# Design review of a nanobody against a BON domain-containing protein

The target was a BON domain-containing protein from a Chloroflexota bacterium.

Target sequence: MEEQTVVDTASTDLDLQNAIDETLWSLDSVRVTKPLLEVKVSGGQARVSGVVATGVIQEQIEGALFDLPGVAVDLMNDDALEYSAAYALATDSRTRQIKPGYRLAAHNGLIQLISRFSPEERAAAEEVIRAVKGVRGVRVNG

Starting nanobody, numbered sequentially along the chain: QVQLVESGGGLVQAGGSLRLSCAASGSISRFKIIGWYRQAPGKQRELVAAILGKSEIHYADSVKGRFTLSRDNAKNTVYLQMNSLKPEDTAVYYCNVFSGENYWGQGTQVTVSS

Folding the sequences together gives this model.
């Protein structure tokens, strides 16, 4: 139990928090896009999580934080979700016969699908997209 | 606004080869999925091959090992090399690209005679 220096533990976590914040703020993509990232620091360990707009931004953050000991990065990006959803529609037996004429956009893990599907096609597309890993929700308009 | 023009289709004997090209009017490096579909008369349209993201490539089971998908970003062109062609490969082949929206070419006919 001897954490006799609570100041030392708090100082260590504060130093790690500051290092993470400095690293993130050093990235142009973070300063410009201002993603809503969650940084949790405890016991000399940190987890950085959230959703960013692109895989490029995600790779930049992951690369920048890689050298900080005790930092785990758990990020998702909307480009990857768009790609995965469109691929699922193209390959799943319920939807692969439908000519891709839709528009599809992801924002913070929420998929918006805009198409002139029949009601049956719409229901199938929603089911297929909702099953894609990382999708937080789907809305079919049109 | 992207225009896609397929070429390279035609008549070929079974066992032969064809190379399909899809020329894009703009940069293809921005697309999340670039690929080829085909549709035979009276059949459903099917995905043949696709480049996913940076470099992952998917092939339909029926063409795997015989077809090779590639791209040349400098020429804004996508290629489908089709080897060991079979009569079952006879179809109209369509180029398709996706980045938020889908774009299609008009198709090129491939006919494989026995």
């Amino acid at each position: 139990m001897e954490e006799q220096t609570v100041v030392d533990t708090a100082s260590t976590d504060l130093d790690l928090q500051n290092a993470i914040d400095e690293t993130l703020w050093s990235l142009d993509s973070v300063r410009v896009t201002k993603p809503l990232l969650e940084v949790k620091v405890s016991g000399g360990q940190a987890r950085v999580s959230g959703v960013v707009a692109t895989g490029v931004i995600q790779e930049q953050i992951e690369g920048a934080l890689f050298d900080l000991p005790g930092v785990a990065v758990d990020l998702m990006n909307d480009d990857a979700l768009e790609y995965s959803a469109a691929y699922a529609l193209a390959t799943d037996s319920r939807t692969r016969q439908i000519k891709p004429g839709y528009r599809l956009a992801a924002h913070n893990g929420l998929i918006q699908l805009i198409s002139r599907f029949s009601p049956e096609e719409r229901a199938a597309a929603e089911e297929v997209i909702r099953a894609v890993k990382g999708v937080r929700g789907v809305r079919v308009n049109g | 606004q992207v225009q896609l023009v397929e070429s390279g289709g035609g008549l070929v004997q079974a066992g032969g080869s064809l190379r399909l090209s899809c020329a894009a009017s703009g940069s293809i490096s921005r697309f999340k999925i670039i690929g080829w579909y085909r549709q035979a008369p009276g059949k459903q349209r099917e995905l043949v091959a696709a480049i996913l993201g940076k470099s992952e490539i998917h092939y339909a089971d029926s063409v795997k090992g015989r077809f090779t998908l590639s791209r040349d970003n400098a020429k804004n062109t996508v290629y489908l090399q089709m080897n060991s062609l079979k009569p079952e490969d006879t179809a109209v082949y369509y180029c398709n690209v996706f980045s938020g929206e889908n774009y299609w070419g008009q198709g090129t006919q491939v006919t494989v005679s026995s």

All structures and binding effects described here were computed, and only experiments could confirm them.

## The CDR loops at the target's helix and strand

The first mutant, I33P with E101D, scored below the starting design, which served as the initial parent. Binder I33, in CDR1, had rested against Y83, A86 and Y87 on a target helix, while E101, in CDR3, had lain against R103 on a target strand. The mutant could not be placed on the target with confidence. Proline may have distorted CDR1 and the shorter aspartate may have fallen short of R103, but the effects could not be separated.

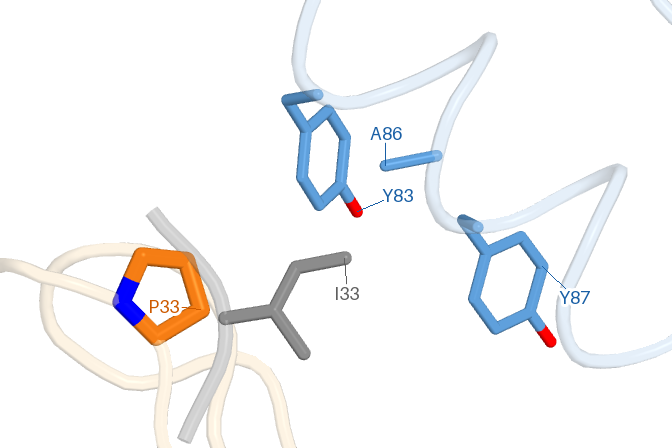
I33P laid onto the parent's pose beside target Y83, A86 and Y87, with the old side chain gray, the new one orange and target residues blue. Here and below, any dashes link polar atoms that lie close in one sampled model; only those that persist from model to model count as bonds in the text.

K54T with F98H gave a predicted loss. In the parent, CDR2 residue K54 formed a salt bridge with target E59, and CDR3 residue F98 sat between helix and strand, touching target E82, A86, Y102 and L104. No reliable complex emerged for the mutant. Threonine lacks the charge for a salt bridge, and the smaller, more polar histidine was probably a poorer match for the nonpolar A86 and L104.

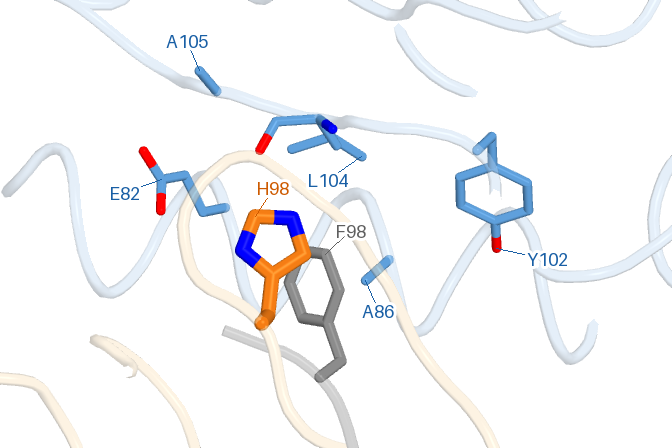
F98H with target E82, A86, Y102, L104 and A105.

Predicted affinity was lower for G53I with G100S. Binder G53 had only grazed target Y83, whereas binder G100 had made a backbone-to-backbone hydrogen bond with target L104. The mutant's position was uncertain. Glycine fits tight spaces and adopts backbone angles that other residues resist, so a side chain at either site may have interfered with close approach.

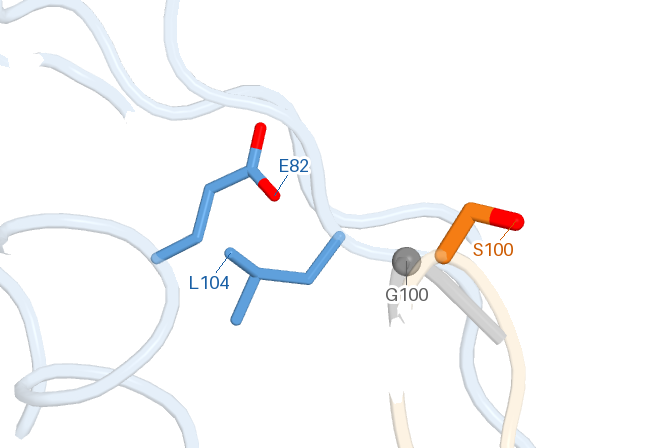
G100S laid onto the parent's pose, with target E82 and L104.

## CDR2 and the helix tyrosines

The mutant carrying L52V and E56S was expected to be a weaker binder. Binder L52 had leaned on the rings of target Y83 and Y87, and binder E56 had made only marginal contact with Y83. The new contacts could not be established. Valine is hydrophobic too, but shorter, and may not have spanned both rings, although a contribution from E56S could not be excluded.

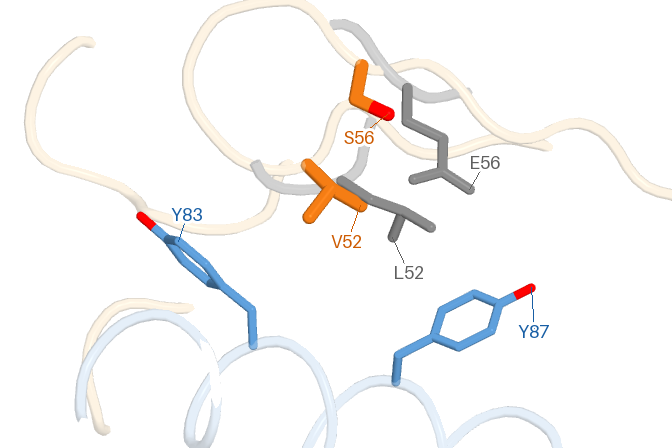
L52V and E56S with target Y83 and Y87.

S55D with H58R scored above the parent, and both replacements were carried forward. Binder position 55 had no persistent target contact as either serine or aspartate. Binder H58 had both packed against and hydrogen-bonded to target Y87, and R58 kept only the packing. Arginine's long chain and flat guanidinium group can lie favorably along an aromatic ring, but the contacts did not clearly explain the gain, and neither replacement was tested alone.

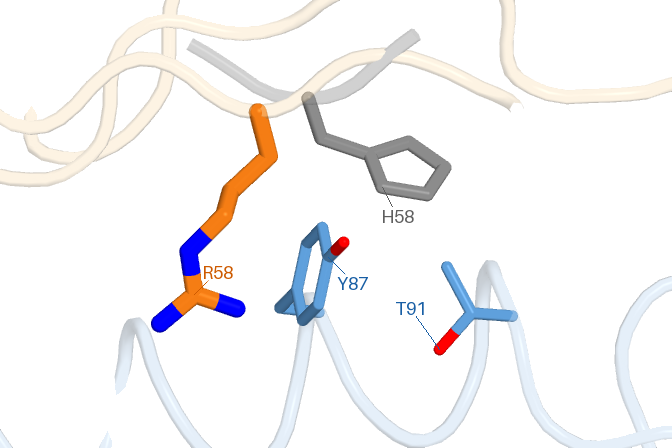
H58R with target Y87 and T91.

Against this new parent, I33V with L52F brought a large predicted loss. Binder I33 had been touching target Y83 and A86, with binder L52 still on Y83 and Y87. The mutant had no dependable binding geometry. Both replacements were hydrophobic, yet one shrank a side chain and the other enlarged one, which suggested that shape mattered on this face of the helix.

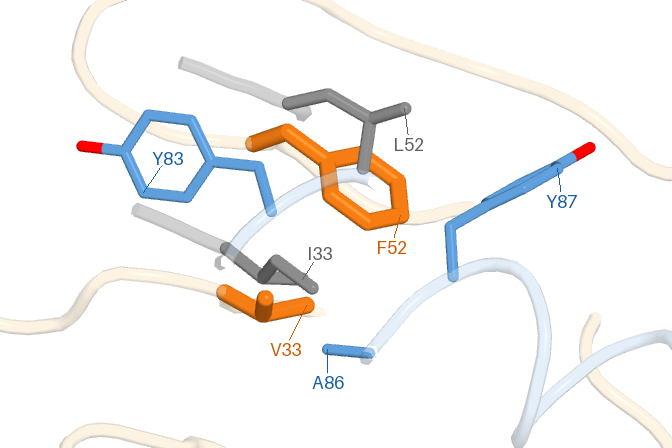
I33V and L52F with target Y83, A86 and Y87.

## CDR3 and the edge of the strand

L52M with F98V was predicted to be very damaging. The parent's L52 covered target Y83 and Y87, and its F98 reached target A86, Y102 and L104. No trustworthy placement was found for the mutant. Valine was probably too small to bridge helix and strand as the phenyl ring had, while the more flexible methionine may have sat less firmly on the tyrosines.

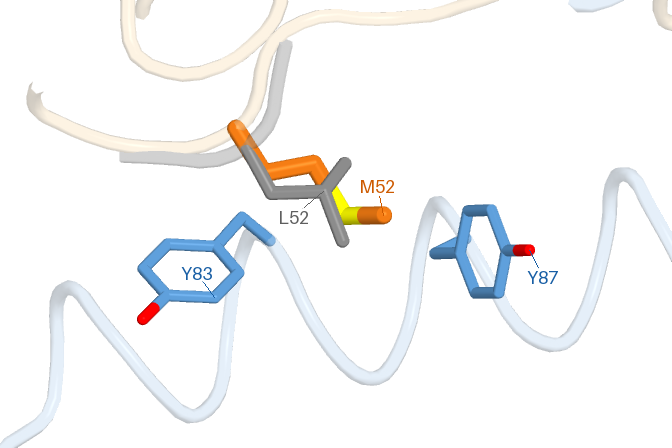
L52M laid onto the parent's pose, with target Y83 and Y87.

G100P with E101D scored far below the parent. There, binder G100 hydrogen-bonded to the backbone of target L104, and binder E101 lay along target R103 and formed a salt bridge with it. The mutant's interface was unresolved. Proline has no amide hydrogen to donate and restricts the backbone, so it plausibly disrupted pairing with the strand. Aspartate preserved the negative charge but offered less reach.

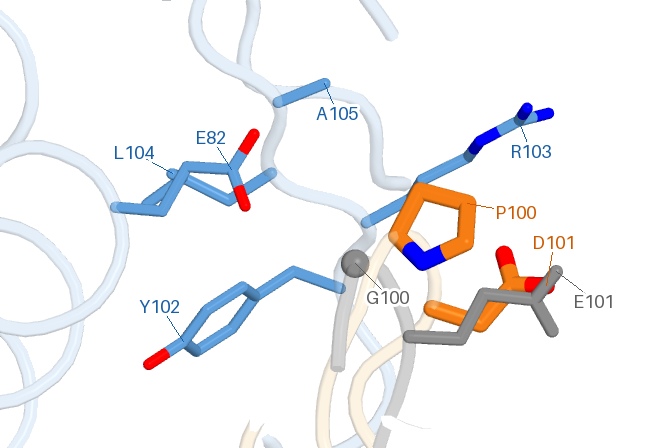
G100P and E101D with target E82, Y102, R103, L104 and A105.

## The helix face and its flanking loops

Predicted affinity was much lower for L52Y with G53K. Binder L52 had contacted target Y83 and Y87, with the adjacent G53 just brushing Y83. The prediction did not settle on a complex. A phenol ring and a long charged chain together added considerable bulk, which may have crowded CDR2 away from the helix.

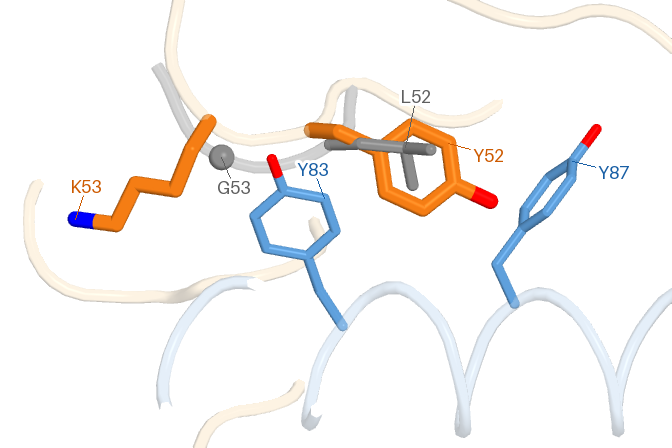
L52Y and G53K laid onto the parent's pose, with target Y83 and Y87.

The mutant combining I33A and L52V was expected to be a far weaker binder. Between them, binder I33 and L52 had covered target Y83, A86 and Y87, and their smaller successors could not be reliably positioned. Trimming both side chains probably left too little nonpolar surface to meet the helix.

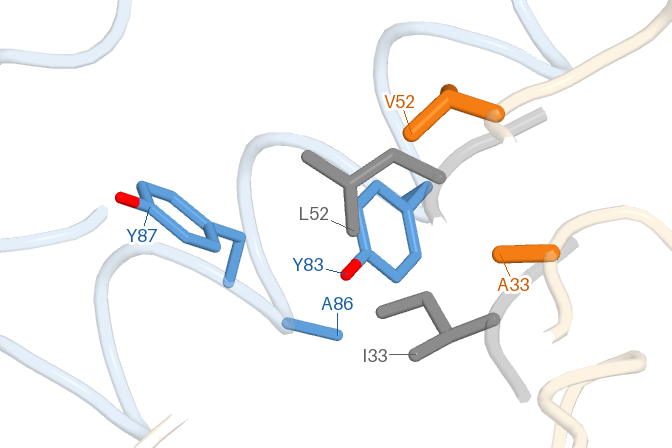
I33A and L52V with target Y83, A86 and Y87.

L52V with G53K produced a predicted loss. It altered the binder's leucine contact with target Y83 and Y87 and the glancing glycine contact with Y83, and it yielded no convincing pose. The loss was smaller than for L52Y with G53K on the same parent. Alongside K53, valine therefore seemed less disruptive than tyrosine, perhaps because a small gap was easier to accommodate than extra bulk.

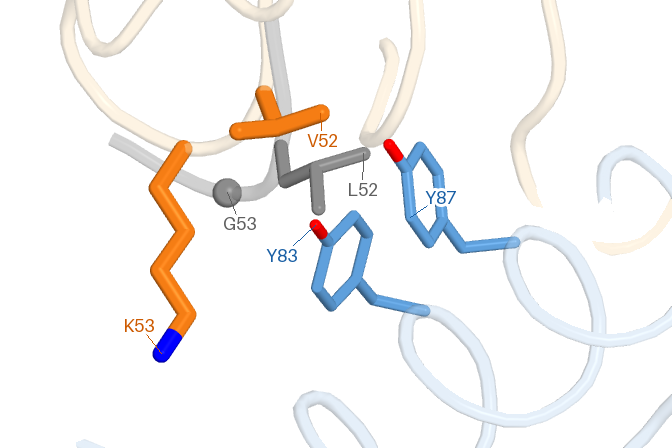
L52V and G53K with target Y83 and Y87.

I33L with N102Q produced a large predicted gain, and this mutant became the parent, retaining D55 and R58. Where binder I33 had touched target Y83 and A86, L33 touched A86 and Y87, and binder A50 also came into contact with Y87. In CDR3, N102 had rested on target P100 and hydrogen-bonded to the backbone of target Y102. Binder Q102 instead packed against target Y102 and made a hydrogen bond to it.

Leucine has the same volume as isoleucine but branches farther from the backbone, which may have let the nanobody settle closer around Y87. Glutamine kept the amide and added a methylene group, which may have improved its reach along target Y102. The gain belonged to the pair, since no mutant isolated either replacement.

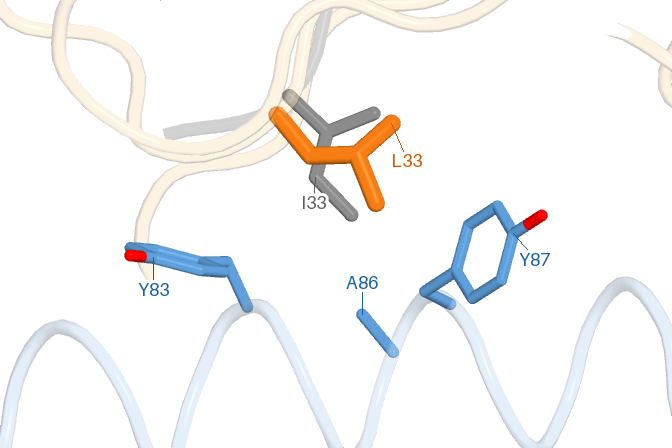
I33L with target Y83, A86 and Y87.

G53N with G100Y scored far below the updated parent. Binder G53 had still been skimming target Y83, and binder G100 had kept its backbone hydrogen bond to target L104. The mutant's contacts could not be assigned. As with G53I and G100S, the result suggested that at least one of these sites needed glycine's small size or backbone freedom, without showing which.

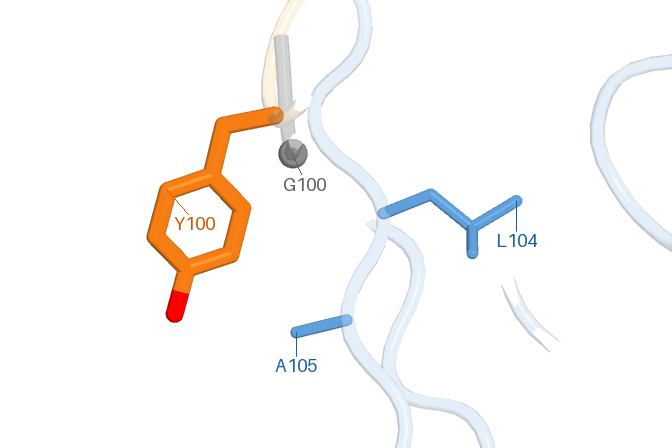
G100Y with target L104 and A105.

## The periphery and the helix's acidic patch

R30S with S99D was predicted to be tolerated, scoring about level with the parent, which was kept. Neither binder position made a lasting target contact before or after replacement. Removing a positive charge and adding a negative one apparently mattered little at sites that did not engage the target.

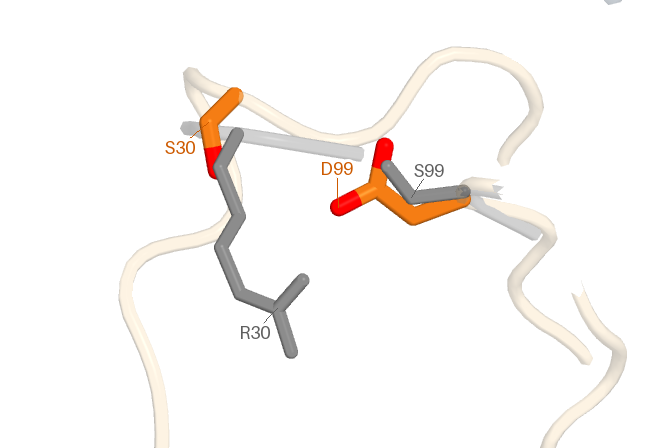
R30S and S99D, with no target residue close enough to be drawn.

Predicted affinity was lower for K32N with F98E. Binder K32 had lain against target D79, E82 and Y83, forming salt bridges with D79 and E82. N32 still touched Y83 and hydrogen-bonded to E82, but the salt bridges were gone. Binder E98 kept the phenylalanine's contacts with target E82 and A86, lost the one with L104, and brought its negative charge close to that of E82.

Elsewhere, the backbone of binder G100 gained a hydrogen bond to target E82, while binder A50 lost contact with Y87. The likely reading was that new hydrogen bonds could not make up for poorer charge complementarity and reduced nonpolar packing.

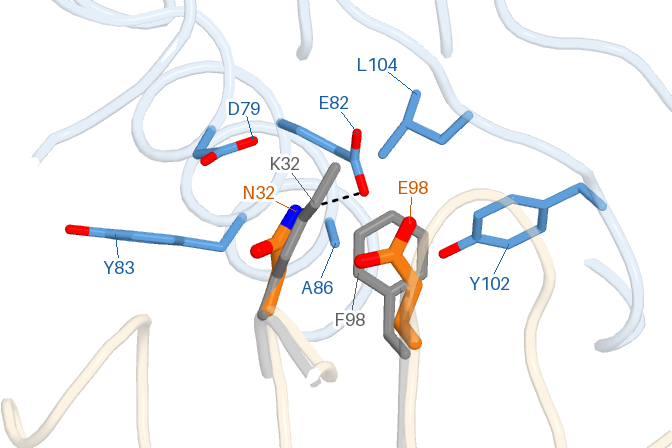
K32N and F98E with target D79, E82, Y83, A86, Y102 and L104.

L52F with G53M was predicted to be strongly damaging. Binder L52 had fitted against target Y83 and Y87, with G53 at the fringe of Y83, and no credible arrangement was obtained once both were enlarged. Like the result for L52Y with G53K, this was consistent with limited room between CDR2 and the helix.

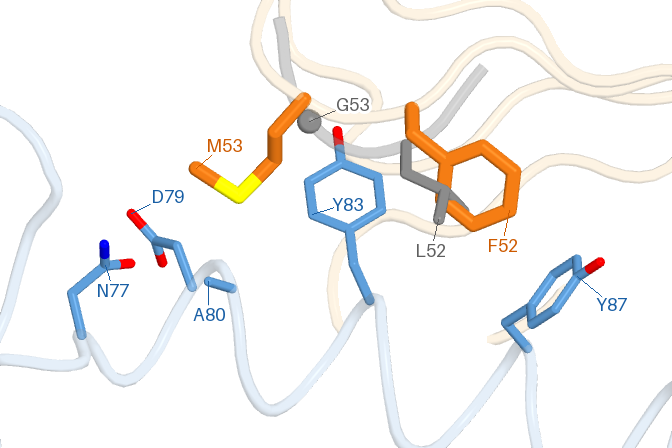
L52F and G53M with target N77, D79, A80, Y83 and Y87.

K32Y with G53W led to a large predicted loss. The parent's K32 paired with target D79 and E82 and touched Y83, which its G53 only just reached. How the mutant would sit remained unclear. Tyrosine could not supply the charge for the acidic patch, and tryptophan put the largest side chain where there had been none, so either or both may have been responsible.

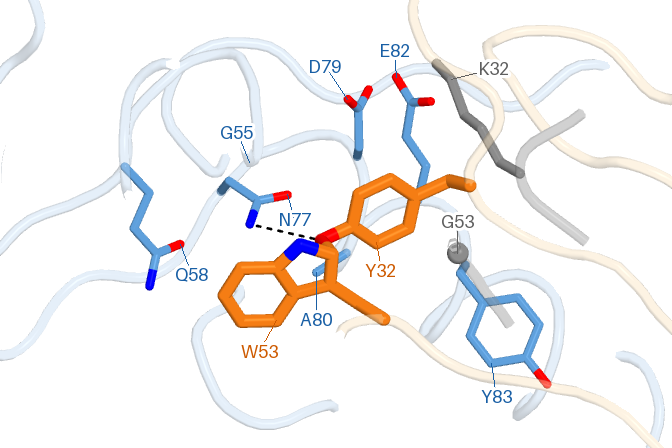
K32Y and G53W with nearby target residues including D79, E82 and Y83.

## The interface as a whole

The best design carried I33L, S55D, H58R and N102Q. It was expected to be a much stronger binder than the starting nanobody, and its interface was predicted with confidence.

Final sequence: QVQLVESGGGLVQAGGSLRLSCAASGSISRFKLIGWYRQAPGKQRELVAAILGKDEIRYADSVKGRFTLSRDNAKNTVYLQMNSLKPEDTAVYYCNVFSGEQYWGQGTQVTVSS

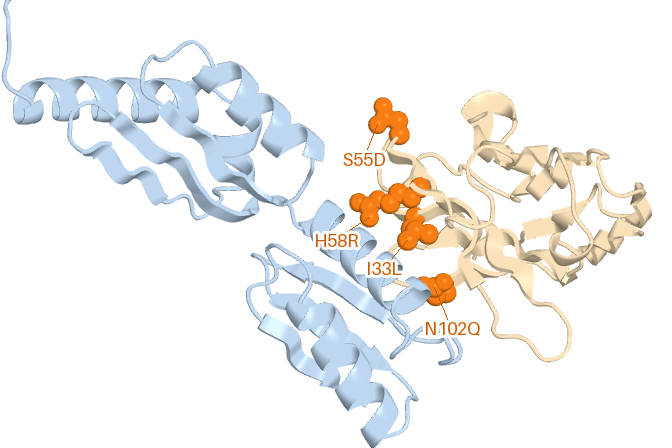
The final complex, with the target pale blue, the binder pale orange and the side chains that differ from the start shown as orange spheres.

On the target helix, the predictions favored a positive charge beside closely fitted aliphatic side chains. Binder K32 paired with target D79 and E82, while leucines at binder positions 33 and 52 covered Y83, A86 and Y87. Binder A50 and R58 also met Y87. The nanobody framework extended the interface, with Y37 on target A90, L47 on Y87 and T91, Q44 on Q97, and W104 on P100.

Toward the strand, the predictions favored an aromatic, nonpolar F98 in the binder between target A86 and L104, and a glycine at binder position 100 for backbone pairing with L104. They also favored longer polar side chains, with binder E101 beside target R103 and binder Q102 hydrogen-bonded to target Y102. Binder positions 30 and 99 appeared open to variation.

Because replacements came in pairs and most low-scoring mutants lacked a reliable structure, preferences at single positions remained inferences. Within that limit, the predictions favored designs that avoided larger, smaller or more flexible substitutes for binder L52, proline or shorter side chains at 33, and added side chains at 53 and 100. They also argued against a small or polar residue at binder position 98, a negative charge next to target E82, and removal of the binder's positive charge at 32.